Q: One phenylalanine, in a loop near the end of acylphosphatase, sits among a cluster of this nanobody's side chains.
The acylphosphatase target is: MGLKQVQIFVRGRVQGVFFRASTQRESRRLGLSGWVRNRPDGGVEILAEGEEDQLKELASWAHRGPSAARVERVDVRWRSFSGDYFDFRIVE
The starting nanobody is: QVQLVESGGGLVQPGGSLRLSCAASGRSVSLSGTYRMAWFRQAPGQGLEAVATIFSIGGSIYYADSVKGRFTISRDNSKNTLYLQMNSLRAEDTAVYYCAAMVLTPTSENYWGQGTLVTVSS
How do they meet?

A: Every structure and effect here is predicted, and none rests on a binding measurement. Numbering runs sequentially along each chain, with no antibody scheme. That phenylalanine is target F86, surrounded by binder R36, A38, F40, A100, M102, N110 and W112. Nearby, the binder's CDR2 covers target L3, E51 and the loop from F81 to G83.

Q: Would G33S/Y35H/M102L be a stronger or a weaker candidate?

A: Weaker, the predictions suggest. H35 in CDR1 loses the hydrogen bond to target E51, and L102 in CDR3 keeps target F86 but leaves G31. Binder N110 also loses its hydrogen bond to F86, and W112 its packing there. Position 33 makes no lasting contact either way.

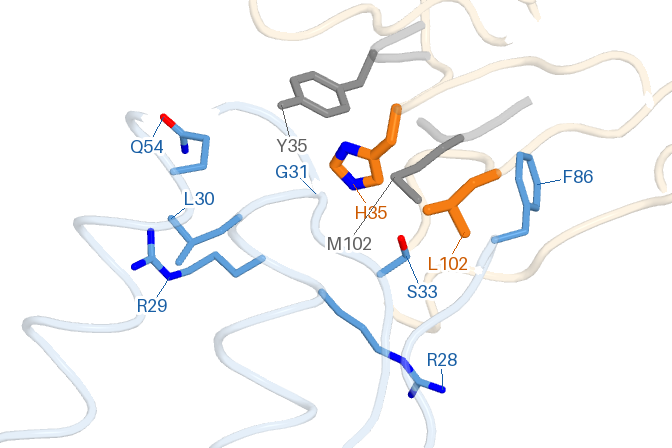
Y35H/M102L near target G31 and F86, with old side chains gray, new ones orange and target residues blue. In every panel, a dashed line is a polar contact in that particular model; the text goes by what most predictions agree on, which may be fewer bonds.

Q: What's the binding verdict on I57Y/A100F/M102I?

A: Unfavorable: weaker predicted binding, with no reliable placement on the target. Binder A100 and M102 originally touch target F86, while I57 grazes target E51. Phenylalanine at 100 may crowd F86, but the three effects cannot be separated.

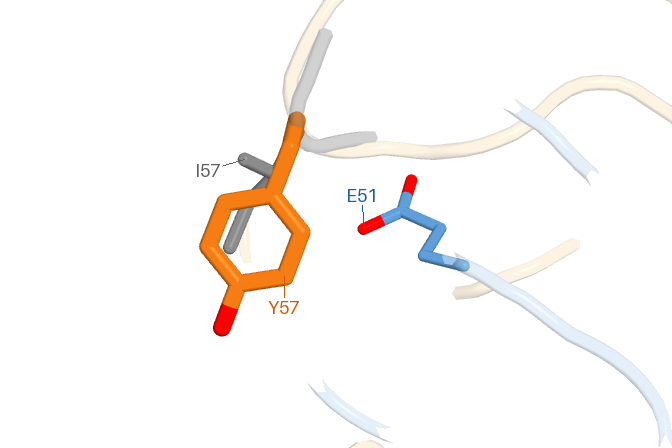
I57Y near target E51, overlaid on the earlier design's pose.

Q: If we introduce I57T/M102V/T107E, should the binder improve?

A: No, expect a decline. T57 gains a hydrogen bond to target E51, but the shorter V102 loses target G31, and E107 gives up a faint contact with target R28. Binder R36 trades its bond to the G31 backbone for one to the F86 backbone, which binder N110 releases.

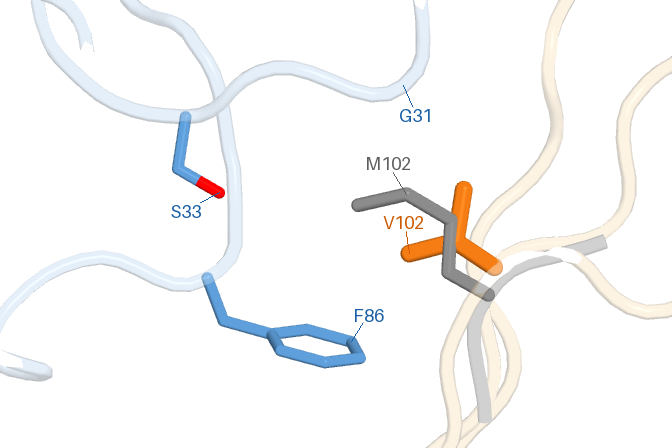
M102V near target G31, S33 and F86.

Q: Would R36W/A101V/L104S tighten or loosen the grip?

A: Loosen it greatly, as modelled, leaving no dependable pose. R36 in CDR1 originally hydrogen-bonds to target S33 and the G31 backbone while lying against F86. Binder A101 and L104 only brush the target, so losing arginine is the likeliest cause.

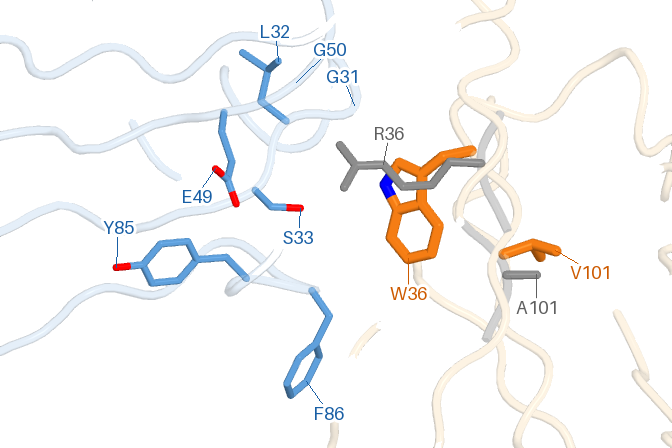
R36W/A101V near target G31, S33 and F86.

Q: What does R36Y alone do to affinity?

A: It sharply lowers predicted affinity, and the placement is again uncertain. An aromatic ring probably cannot copy arginine, which combines a long, flexible stem for packing with a tip that donates several hydrogen bonds.

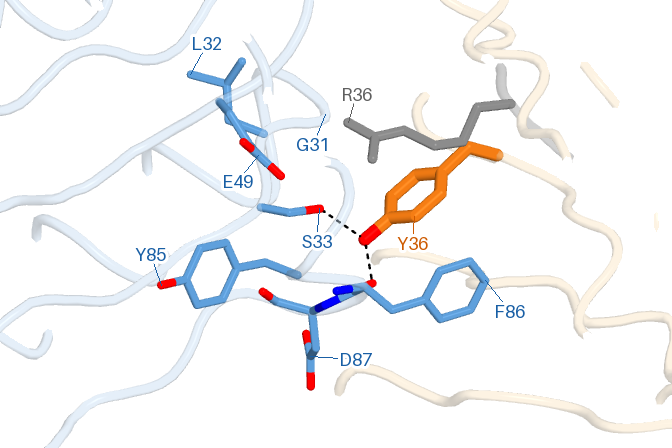
R36Y near target G31, S33 and F86.

Q: Would A38Y/Y62T be stronger or weaker?

A: Much weaker, by prediction, with no trustworthy pose. A38 in CDR1 originally touches target F86, and Y62 in CDR2 spans target F81 to G83. Adding bulk at the first site or removing it at the second could each be responsible.

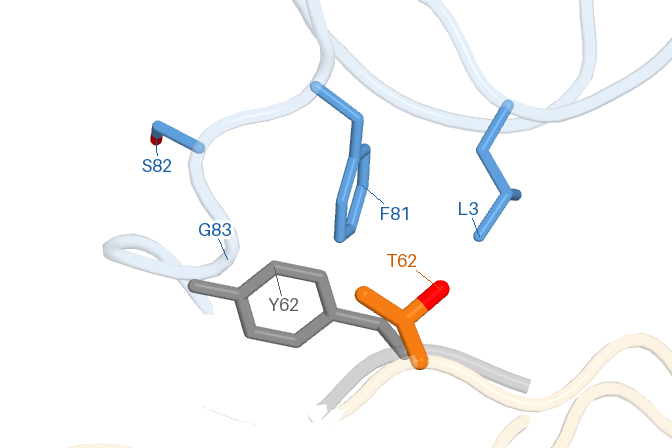
Y62T near target F81, S82 and G83, overlaid on the earlier design's pose.

Q: What's the verdict on Y35S/S60T/P106Y?

A: Unfavorable: binding is expected to weaken. S35 loses the bond to target E51 and hardly reaches G31. T60 keeps target L3 and bonds to E51, while Y106 gains packing against target R25 and R29. Added contacts evidently do not guarantee a better design.

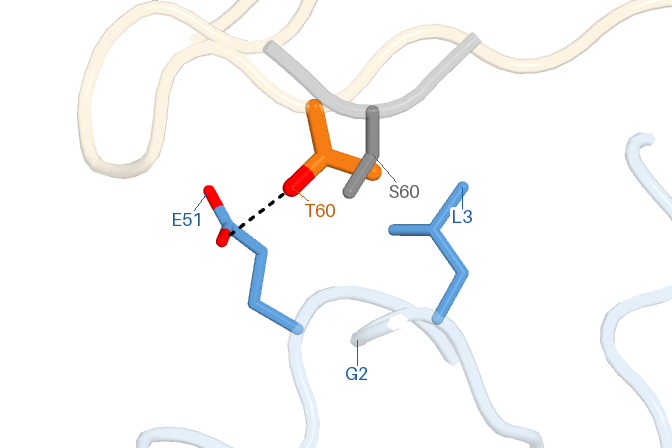
S60T near target G2, L3 and E51.

Q: Should we expect A38M to improve the binder?

A: No, expect a steep decline. No convincing complex emerges. Alanine's methyl group already reaches target F86, so methionine probably takes up space that the ring needs.

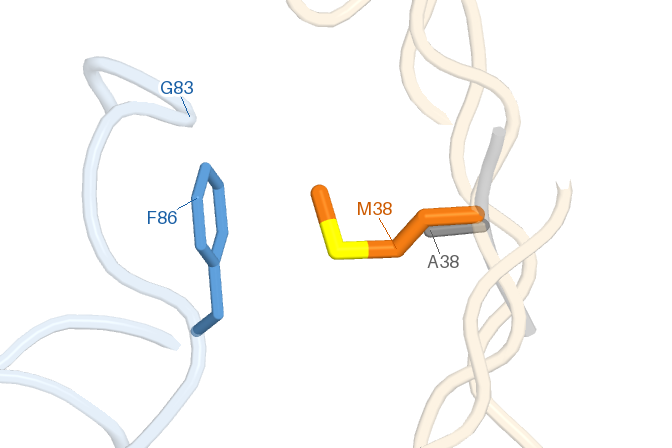
A38M near target G83 and F86.

Q: Would F55Y tighten or loosen the grip?

A: Loosen it, in the prediction. This CDR2 ring keeps target L3 and E51 but loses F81, and the bond to the target's F86 backbone passes from binder N110 to R36. The added hydroxyl may fit poorly in this partly hydrophobic patch.

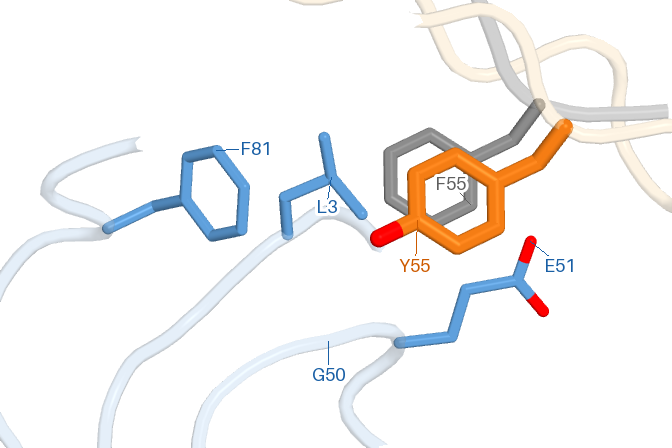
F55Y near target L3, E51 and F81.

Q: What does Y62V do to affinity?

A: It lowers computed affinity greatly, and no reliable pose remains. Tyrosine lies along target F81, S82 and G83 and hydrogen-bonds to the S82 backbone. A short, branched valine probably cannot cover that stretch of loop.

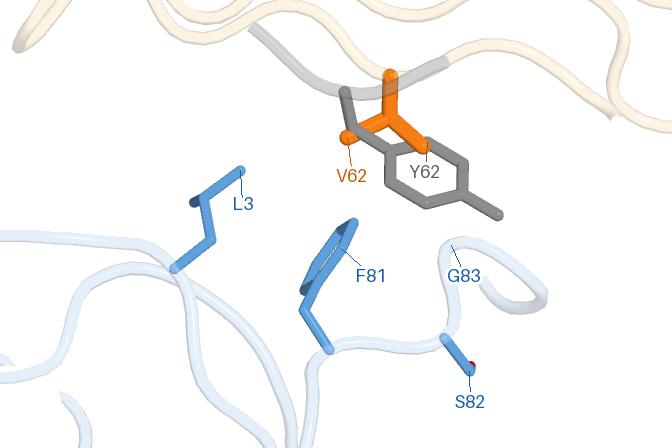
Y62V near target F81, S82 and G83.

Q: Would A38K/L104I make a stronger or a weaker candidate?

A: A far weaker one, as modelled, with its placement unresolved. Binder L104 originally just skims target R28, R29 and G31. Lysine at 38 is the likelier problem, bringing length and charge beside target F86, in keeping with the tyrosine and methionine results.

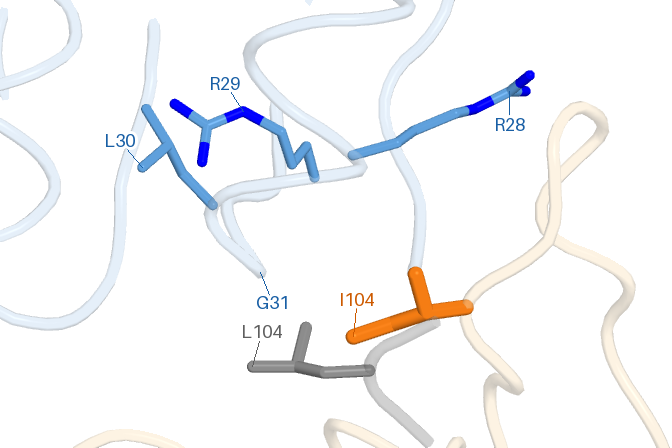
L104I near target R28, R29 and G31.

Q: What's the binding verdict on T34I/Y35N?

A: Favorable: stronger predicted binding, so both substitutions carry forward into the best design so far. N35 replaces tyrosine's packing against target G31 and bond to E51 with a hydrogen bond to the G31 backbone, which a compact amide may suit. Binder F55 also gains target G50. Position 34 has no stable contact before or after, though it could contribute indirectly.

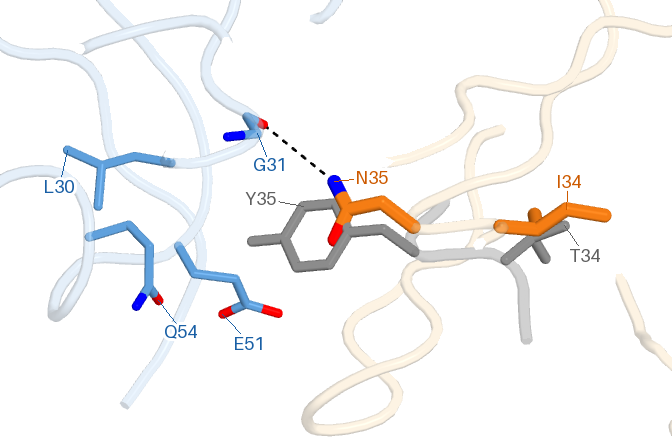
T34I/Y35N near target G31, E51 and Q54.

Q: If we add P106V, should the binder improve?

A: Yes, improvement is expected, and this becomes the best design so far. Position 106 merely shifts from grazing target R28 to grazing R29. However, binder L104 now rests against target G31, and binder S108 forms a backbone-to-backbone hydrogen bond with target R28. Removing proline's constraint may let CDR3 settle against that helix.

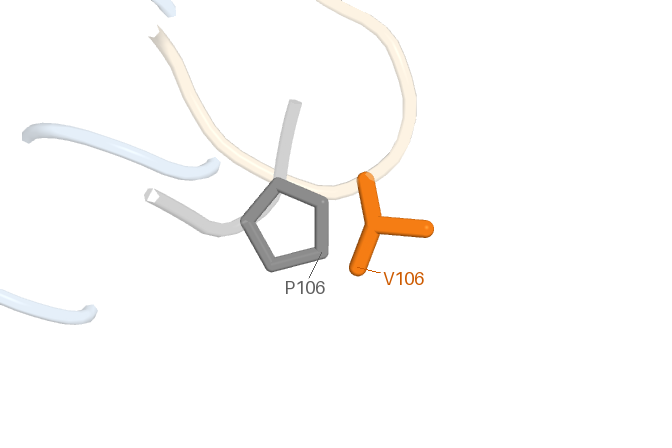
P106V, with the old binder overlaid on the new pose and no target residue near enough to draw.

Q: Would A100I/A101L tighten or loosen the grip?

A: Loosen it severely, the prediction says. Despite their size, I100 only grazes target F86, where alanine packs, and L101 loses even a faint contact with it. Binder F55 loses target G50 and E51, and binder M102 loses target G31. The extra bulk may wedge the surfaces apart.

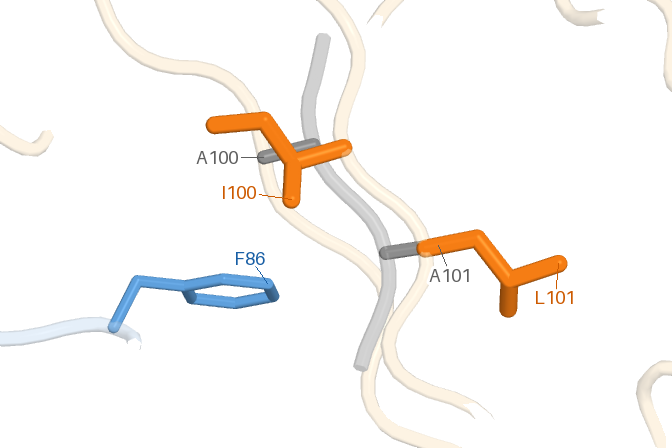
A100I/A101L near target F86.

Q: What does S56T do to affinity?

A: Nothing meaningful; predicted affinity holds steady, and serine stays. Neither side chain at this CDR2 position consistently reaches the target. Binder F55 loses target G50 at no evident cost.

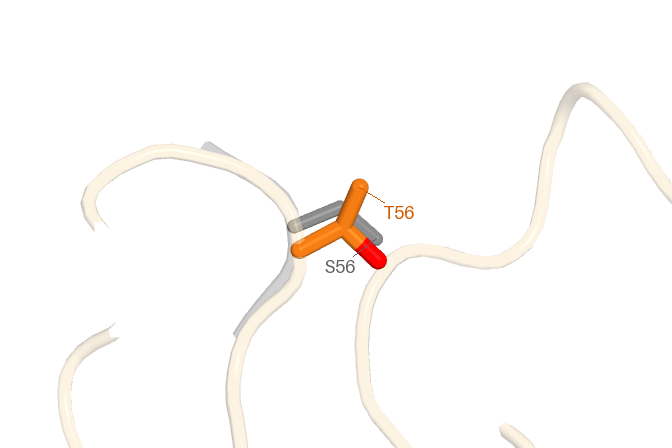
S56T, with no target residue near enough to draw.

Q: Would N110Y be stronger or weaker?

A: Neither; it is predicted to be about equivalent and is not kept. Both residues pack against target F86 and D87, while the hydrogen bond moves from the backbone of target F86 to that of F88, apparently an even trade.

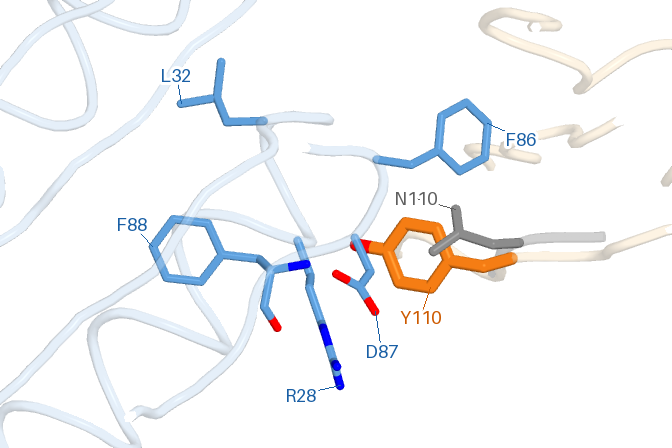
N110Y near target F86, D87 and F88.

Q: What's the verdict on I57R/Y62F/N110S?

A: Favorable: stronger computed binding, and all three join the best design so far. Where isoleucine hardly reaches target E51, the long, positively charged R57 forms a salt bridge with it and hydrogen-bonds to target Q54. F62 still covers target F81 to G83 without the S82 bond. S110 loses target D87 but retains its packing and bond with F86. The charge pair plausibly drives the gain, though no design isolates it.

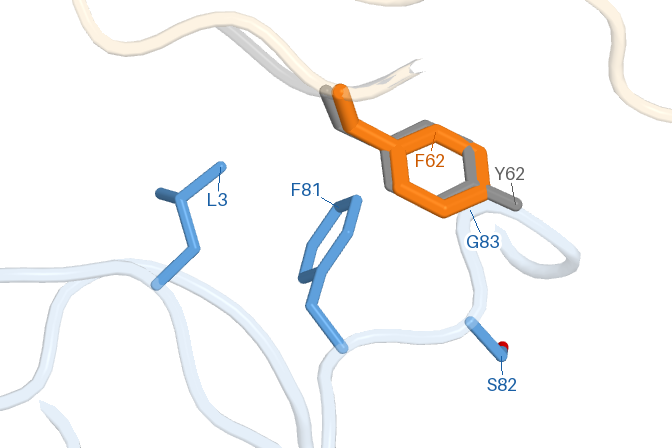
Y62F near target F81, S82 and G83.

Q: If we introduce F55R/S108P, should the binder improve?

A: No, expect a large decline, with no credible pose. Arginine replaces the ring lying against target L3, G50, E51 and F81. Proline restricts the backbone and lacks an amide hydrogen, which could disrupt the bond to target R28. Either may be to blame.

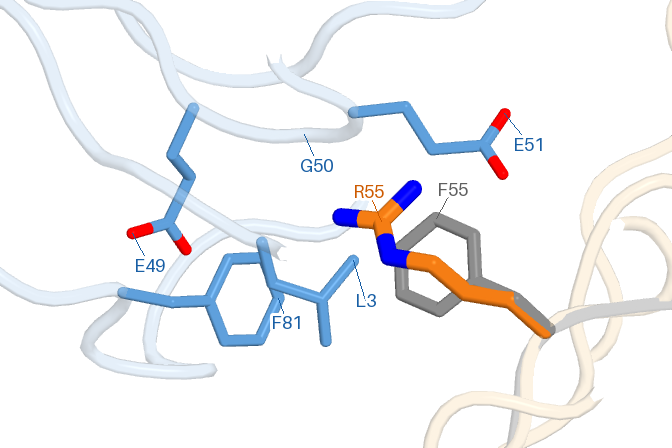
F55R near target L3, E51 and F81, overlaid on the earlier design's pose.

Q: Which design ranks best overall?

A: The one carrying T34I/Y35N/I57R/Y62F/P106V/N110S, which is predicted to bind far better than the start and has a confidently modelled interface.
Its sequence is: QVQLVESGGGLVQPGGSLRLSCAASGRSVSLSGINRMAWFRQAPGQGLEAVATIFSRGGSIFYADSVKGRFTISRDNSKNTLYLQMNSLRAEDTAVYYCAAMVLTVTSESYWGQGTLVTVSS

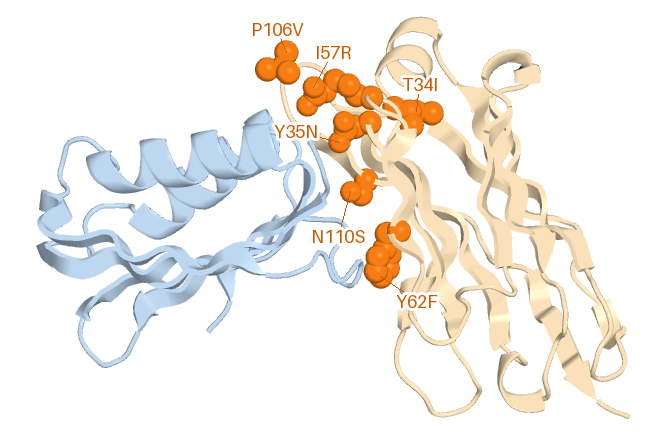
The final complex, with the target pale blue, the binder pale orange and side chains that differ from the start as orange spheres.

Q: What does this target want from a binder?

A: The predictions favor a snug pocket for target F86: small alanines at binder 38 and 100, hydrophobic F40, M102 and W112 around it, and R36 also bonding to target G31 and S33. Binder 110 is more tolerant, with asparagine, tyrosine and serine each finding a bond to the target backbone.

In CDR2, they favor phenylalanine at 55, an aromatic ring at 62 and probably arginine at 57, facing target E51. In CDR3, they favor valine over proline at 106, with S108 bonding to the backbone of target R28. The binder's I34/N35 pair helps, although neither is a steady contact in the final complex.

They argue against bulk at binder 38 or around 100 and 101, aromatics at 36, a small branched residue at 62, and even an added hydroxyl at 55.